The target was protein-glutamate methylesterase from Pseudopedobacter sp., possibly a single domain of it.

Target sequence: MGKNKINPVVEILIIGGSAGSFKVLLQILTKIKLDINFAVLVVLHRKHNSNTSIVDLFSSKTAIPVYECEDKDNLLPGNIYFVPPDYHLLIEKDRTICLDYSEKENYSRPAIDITFKSASDVYREKTAAVLLSGANKDGADGLKYIFEHYGTTIVQDPNEAEISTMPNEALKIFEPDYVLGSKEIIKLINSF

Starting minibinder sequence: MSTLRERIEEARRAYRSGEMTKEAALDYALAETVKALGGDMDPEERANQRAAISRFFDREDLQ

Backbone model:
């Protein structure tokens, strides 16, 4: 006797990453289908530097519209949003963006944990999150929070990650729904 | 310099106006997509993108 299962509808995908994540992030954002019905939000540890054209770079590589977040923007399905450097991103109940210049969390602005938890509080079980390569534990607690609130949790396979600390810190504290290499992450995202 | 999105939208308009057949417009849009990755897209990935572009071409609710 089989059980009826209803897969949750994903309405936001948040991708968190740090050192060594750029190549995989590029593969994901260029190979997901251009007709997605969810918003994509990217939280990338990056320094505020003279090369500020991350939107131009990714706009040349994907047909999905790419934006750098501004305060009070709406998170609309079918778009990719990058959290700007030097701000934390919080999501309001009406799914608008709040950029916060307050004190650093986990030594970074943006902090992945802050945005993961905020998205979970608004999107609940309709949250999906991916944690990629990085050299610290930021994102691990936030990913566990998403898991505890019935969101979909994905950790890049530590054997694939250029710097496995970030994925491994998540695996130390809970068992995510998926531990996948980049090709299988892309297939999973394209199934949402 | 135009974005990948703009080039795919141009192909869609050419198809919907009758200037290009659907297959020709899809071939162009897919080639532009594959070129954006320097050719790093295997046959399954190409088929997935072609299907997504085909659905995009037929959408009537675009703003």
């Amino acid at each position: 006797m089989g059980k009826n299962k209803i897969n949750p509808v994903v309405e936001i995908l948040i991708i968190g990453g740090s050192a060594g994540s750029f190549k995989v992030l590029l593969q994901i954002l260029t190979k997901i289908k251009l007709d997605i019905n969810f918003a994509v939000l990217v939280v990338l540890h990056r320094k505020h530097n003279s090369n500020t054209s991350i939107v131009d770079l990714f706009s040349s590589k994907t047909a999905i519209p790419v934006y750098e977040c501004e305060d009070k923007d709406n998170l609309l399905p079918g778009n990719i949003y990058f959290v700007p450097p030097d701000y934390h991103l919080l999501i309001e109940k009406d799914r608008t963006i709040c950029l916060d210049y307050s004190e650093k969390e986990n030594y970074s602005r943006p902090a992945i944990d802050i945005t993961f938890k905020s998205a979970s509080d608004v999107y609940r079980e309709k949250t999906a999150a991916v944690l990629l390569s990085g050299a610290n534990k930021d994102g691990a607690d936030g990913l566990k929070y998403i898991f505890e609130h019935y969101g979909t949790t994905i950790v890049q396979d530590p054997n694939e990650a250029e710097i496995s600390t970030m994925p491994n810190e998540a695996l130390k504290i809970f068992e995510p729904d998926y531990v996948l290499g980049s090709k299988e992450i892309i297939k999973l995202i394209n199934s949402f | 310099m135009s974005t990948l999105r703009e080039r795919i939208e141009e192909a869609r308009r050419a198809y919907r106006s009758g200037e290009m057949t659907k297959e020709a417009a899809l071939d162009y849009a897919l080639a532009e997509t594959v070129k954006a990755l320097g050719g790093d897209m295997d046959p399954e990935e190409r088929a997935n993108q072609r299907a997504a572009i085909s659905r995009f071409f037929d959408r009537e609710d675009l703003q």

None of these binders was made or tested, so all structures and effects on binding are computed predictions.

## Variant 1: R55W

The substitution R55W was predicted to weaken binding. In the binder's third helix, Arg55 had formed a salt bridge with target Asp35, despite lying near the like charge of target Lys33. The tryptophan variant could not be placed reliably. Losing the bridge may have cost more than removing the repulsion saved.

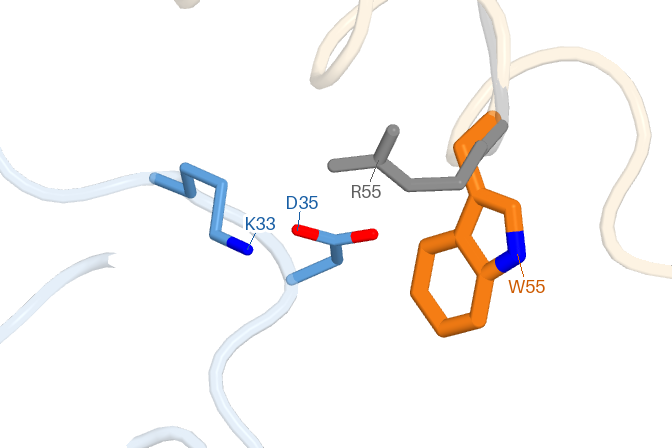
R55W is laid onto the earlier pose near Lys33 and Asp35, with the old side chain gray, the new one orange and target residues blue. These views use one predicted model apiece and draw its polar contacts as dashes; the description keeps to bonds found in a majority of the models.

## Variant 2: R5G

With R5G, predicted affinity was lower than for the starting design. Arg5, in the binder's first helix, had hydrogen-bonded to the backbone of target Ala63 and rested against Ala63 and Pro65. The variant's position was uncertain, but glycine has no side chain to supply such contacts and tends to loosen helices.

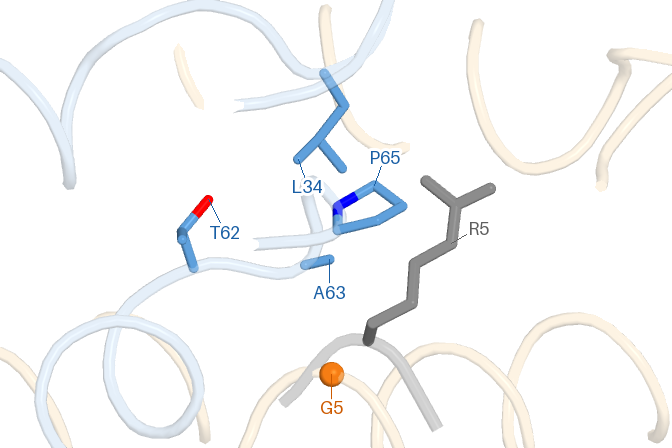
R5G is shown with target Leu34, Thr62, Ala63 and Pro65.

## Variant 3: E44F

E44F gave a poorer predicted binder. Glu44, in the binder's third helix, had paired with target Lys187. No dependable binding arrangement emerged with phenylalanine, whose neutral ring presumably could not replace that salt bridge.

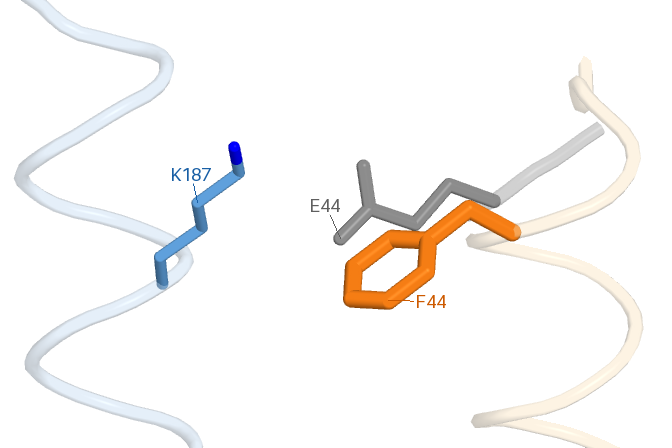
E44F is shown beside target Lys187.

## Variant 4: E45R

The neighboring substitution, E45R, was expected to hurt. Binder Glu45 had both lain against target Lys31 and formed a salt bridge with it. How the variant would sit was unclear, though arginine would plausibly have turned attraction into repulsion.

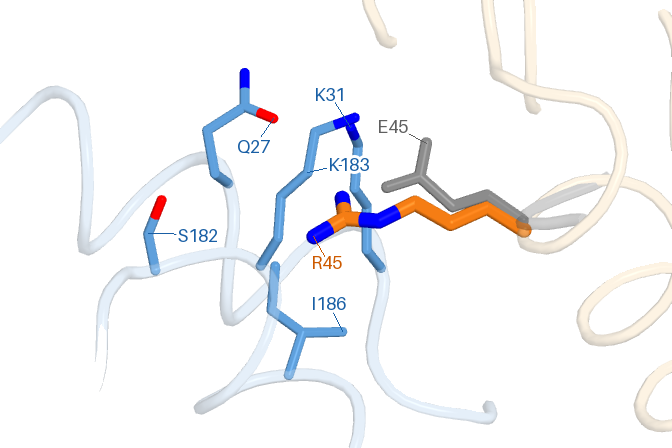
E45R is laid onto the earlier pose near target Gln27, Lys31, Ser182, Lys183 and Ile186.

## Variant 5: Q49K

Predicted affinity fell with Q49K. From the binder's third helix, Gln49 had hydrogen-bonded to the backbone of target Thr30, Lys31 and Ile32. The variant found no well-defined placement. Lysine can donate hydrogen bonds too, but its positive charge may have been unwelcome near target Lys31 and Lys33.

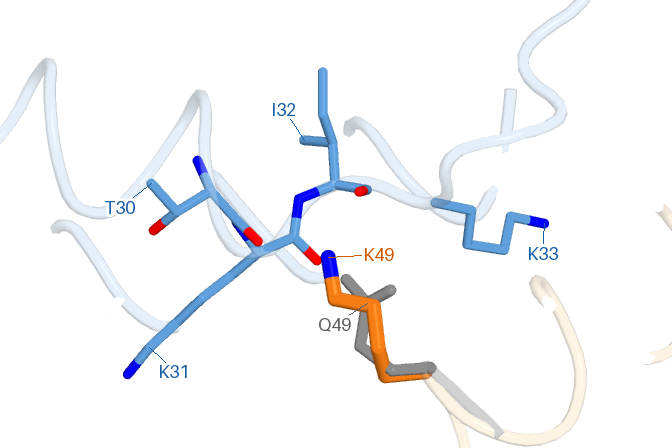
Q49K is laid onto the earlier pose beside target Thr30, Lys31, Ile32 and Lys33.

## Variant 6: L4D

L4D was predicted to weaken binding. Leu4, in the binder's first helix, had nestled against target Thr62 and Ala63, with a backbone-to-backbone hydrogen bond to Ser59. The modelled complex became unreliable with aspartate, perhaps because a short, charged side chain fitted poorly where leucine had supplied nonpolar contact.

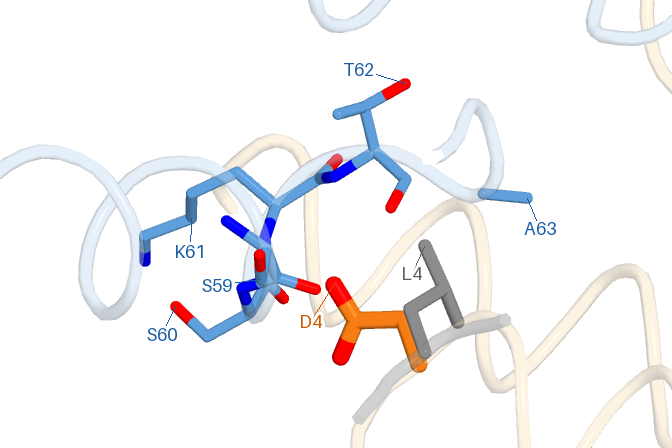
L4D is laid onto the earlier pose along target Ser59 to Ala63.

## Variant 7: E45Y

The E45Y variant was a poorer predicted binder than the starting design. Its contacts could not be assigned with confidence. Tyrosine can lie along a lysine side chain, but it lacks the negative charge that binder Glu45 had offered target Lys31, a likely reason for the loss.

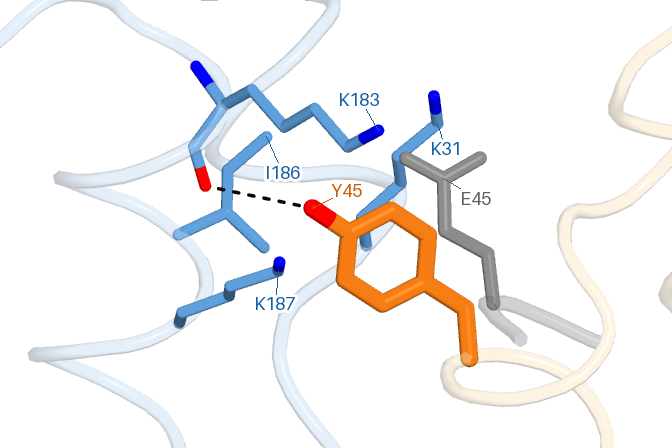
E45Y is shown with target Lys31, Lys183, Ile186 and Lys187.

## Variant 8: R5W

R5W was expected to hurt binding. Binder Arg5 had reached the backbone of target Ala63 while touching Pro65, whereas the tryptophan variant had no clear placement. Although aromatic rings often stack on proline, this rigid one probably could not reproduce arginine's reach and hydrogen bond.

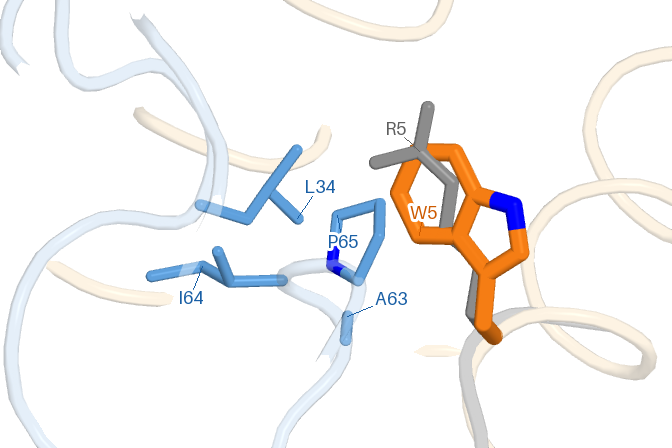
R5W is laid onto the earlier pose near target Leu34, Ala63, Ile64 and Pro65.

## Variant 9: E45M

Predicted affinity was lower for E45M. Methionine is flexible and might have preserved binder Glu45's packing against target Lys31, but it cannot form the salt bridge. The variant's binding geometry was unresolved, and the result again suggested that charge mattered here.

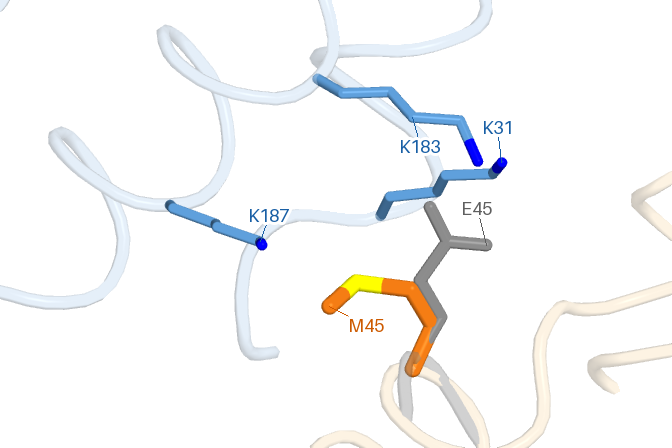
E45M is laid onto the earlier pose near target Lys31, Lys183 and Lys187.

## Variant 10: L37A

L37A was predicted to strengthen binding, and it became the running best. Leu37, in the binder's second helix, had pressed against target Thr30 and Lys31, while alanine only grazed Thr30. Elsewhere, binder Ile8 gained contact with target Leu34, and binder Met41 with target Lys31. Hydrogen bonds were lost from binder Asp40 to target Gln27 and from binder Gln49 to the backbone of target Ile32. Removing bulk may have let the binder settle into a better overall fit.

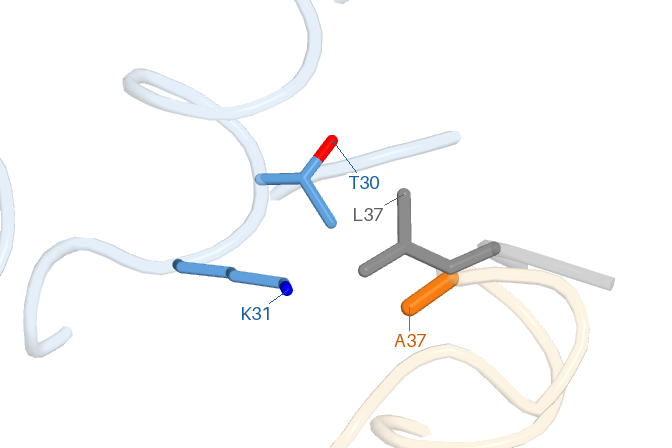
L37A is shown beside target Thr30 and Lys31.

## Variant 11: R5N

Added to the running best, R5N gave a much poorer predicted binder. No trustworthy arrangement replaced binder Arg5's contacts with target Ala63 and Pro65. Asparagine can donate a hydrogen bond but is far shorter. Together with glycine and tryptophan, it suggested that this site needed both length and a well-placed donor.

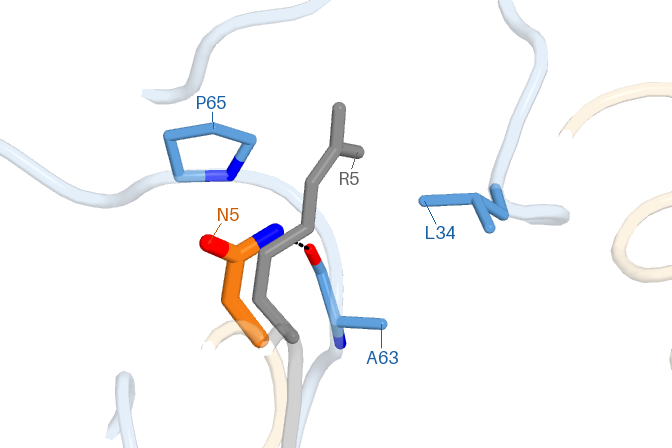
R5N is shown with target Leu34, Ala63 and Pro65.

## Variant 12: Q49H

Predicted affinity rose with Q49H, which joined L37A in the running best. Binder Gln49 had been hydrogen-bonding to the backbone of target Lys31. Histidine kept that bond and also packed against Lys31. Its ring probably suited the site by adding contact surface while remaining, unlike lysine, mostly uncharged.

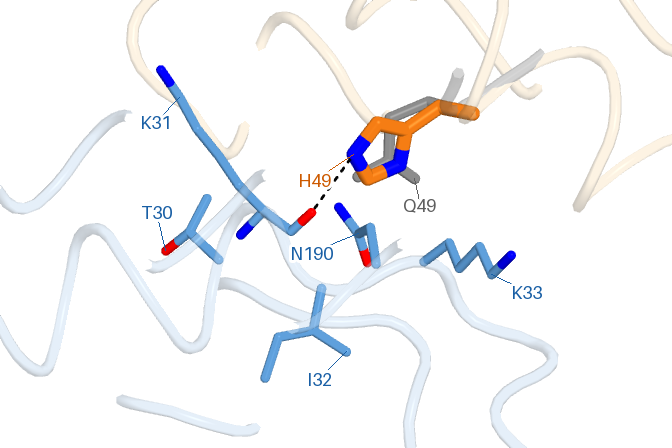
Q49H is shown with target Thr30, Lys31, Ile32, Lys33 and Asn190.

## Variant 13: L4F

L4F was expected to hurt relative to the running best and was not kept. Binder Leu4 had touched target Thr62 and Ala63, and phenylalanine reached Lys61 as well. Binder Ile8 gained contact with target Ala63, but binder Ile53 lost its contact with target Leu34. The larger ring may have shifted the binder at the expense of that hydrophobic pairing. With the aspartate result, this suggested a preference for a medium-sized nonpolar residue.

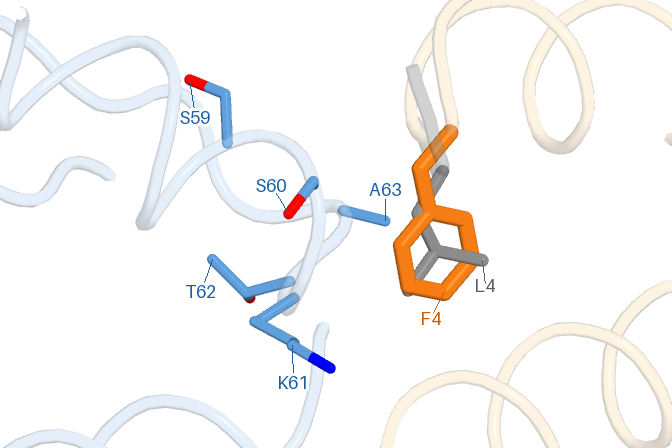
L4F is shown along target Ser59 to Ala63.

## Variant 14: N48V

N48V made a better predicted binder and was carried forward with L37A and Q49H. Asn48, in the binder's third helix, had made no persistent contact with the target. Valine sat against target Lys33 and Asn190. A lysine has a hydrocarbon stem beneath its charged tip, which probably gave the small nonpolar side chain a useful surface.

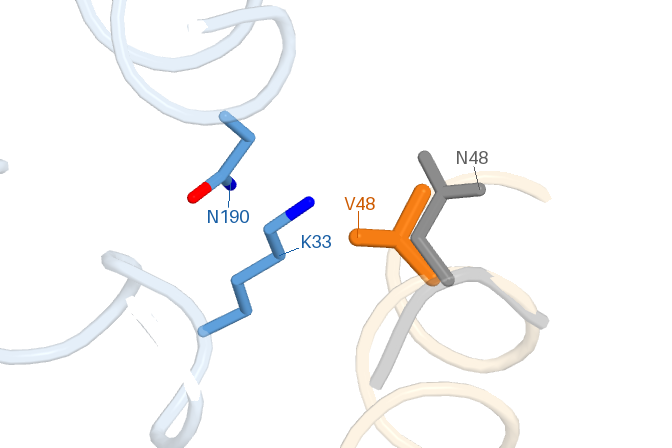
N48V is shown with target Lys33 and Asn190.

## Variant 15: E45A

E45A was predicted to weaken binding greatly, leaving the running best unchanged. Binder Glu45 had provided packing and a salt bridge to target Lys31, whereas alanine made no lasting target contact. Binder Met41 also lost contact with target Lys31, and binder Ile53 with target Leu34. All four replacements tried here removed the negative charge, so the salt bridge appeared to steady the wider interface.

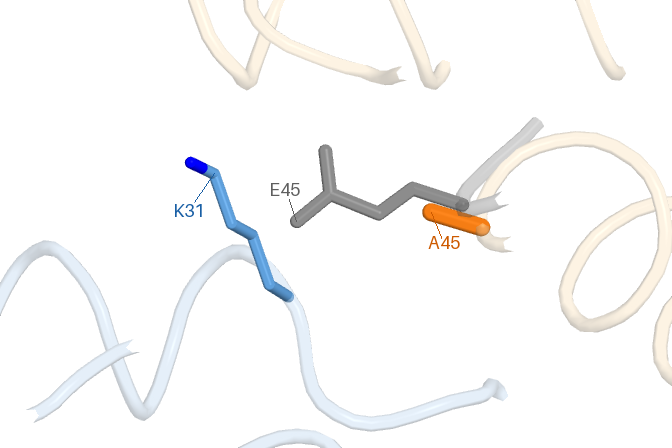
E45A is shown beside target Lys31.

## The resulting design

The best design overall combined L37A, Q49H and N48V. It was a far better predicted binder than the starting design, and its interface was modelled with confidence.

Final sequence: MSTLRERIEEARRAYRSGEMTKEAALDYALAETVKAAGGDMDPEERAVHRAAISRFFDREDLQ

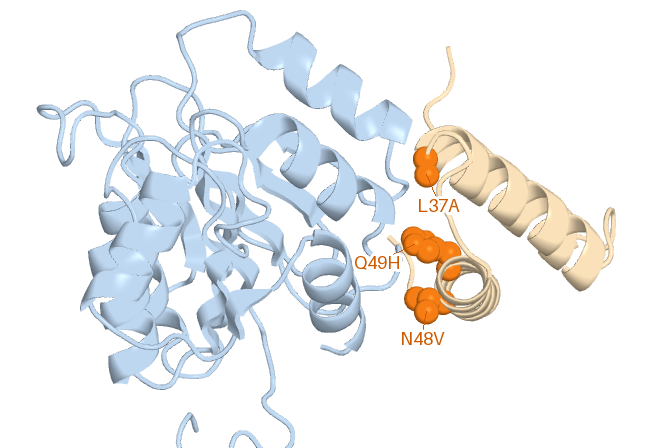
The whole final complex is shown with the target pale blue, the binder pale orange and the side chains that differ from the start as orange spheres.

## What the target wanted from a binder

The predictions favored acidic side chains facing the target's lysines. Target Lys31 was central, forming salt bridges with binder Glu45 and Asp40 and packing against binder Met41 and His49. Binder Glu44 paired with target Lys187, and binder Asp42 with target Lys183, although positions 40 to 42 were never varied. The opposite pairing, binder Arg55 with target Asp35, also appeared worth keeping.

Around these charges, the predictions favored modest side chains on the binder: leucine at 4 against target Thr62 and Ala63, alanine at 37, and valine at 48 against target Lys33 and Asn190. Hydrogen bonds to the target backbone were best supplied by a long arginine at 5 and a histidine at 49. Binder Ile53 and Phe56, also never varied, provided hydrophobic contact with target Leu34.

The predictions argued against removing the charge at binder positions 44, 45 or 55, introducing positive charge at 45 or 49, shortening or stiffening Arg5, and placing an acid or a large ring at 4.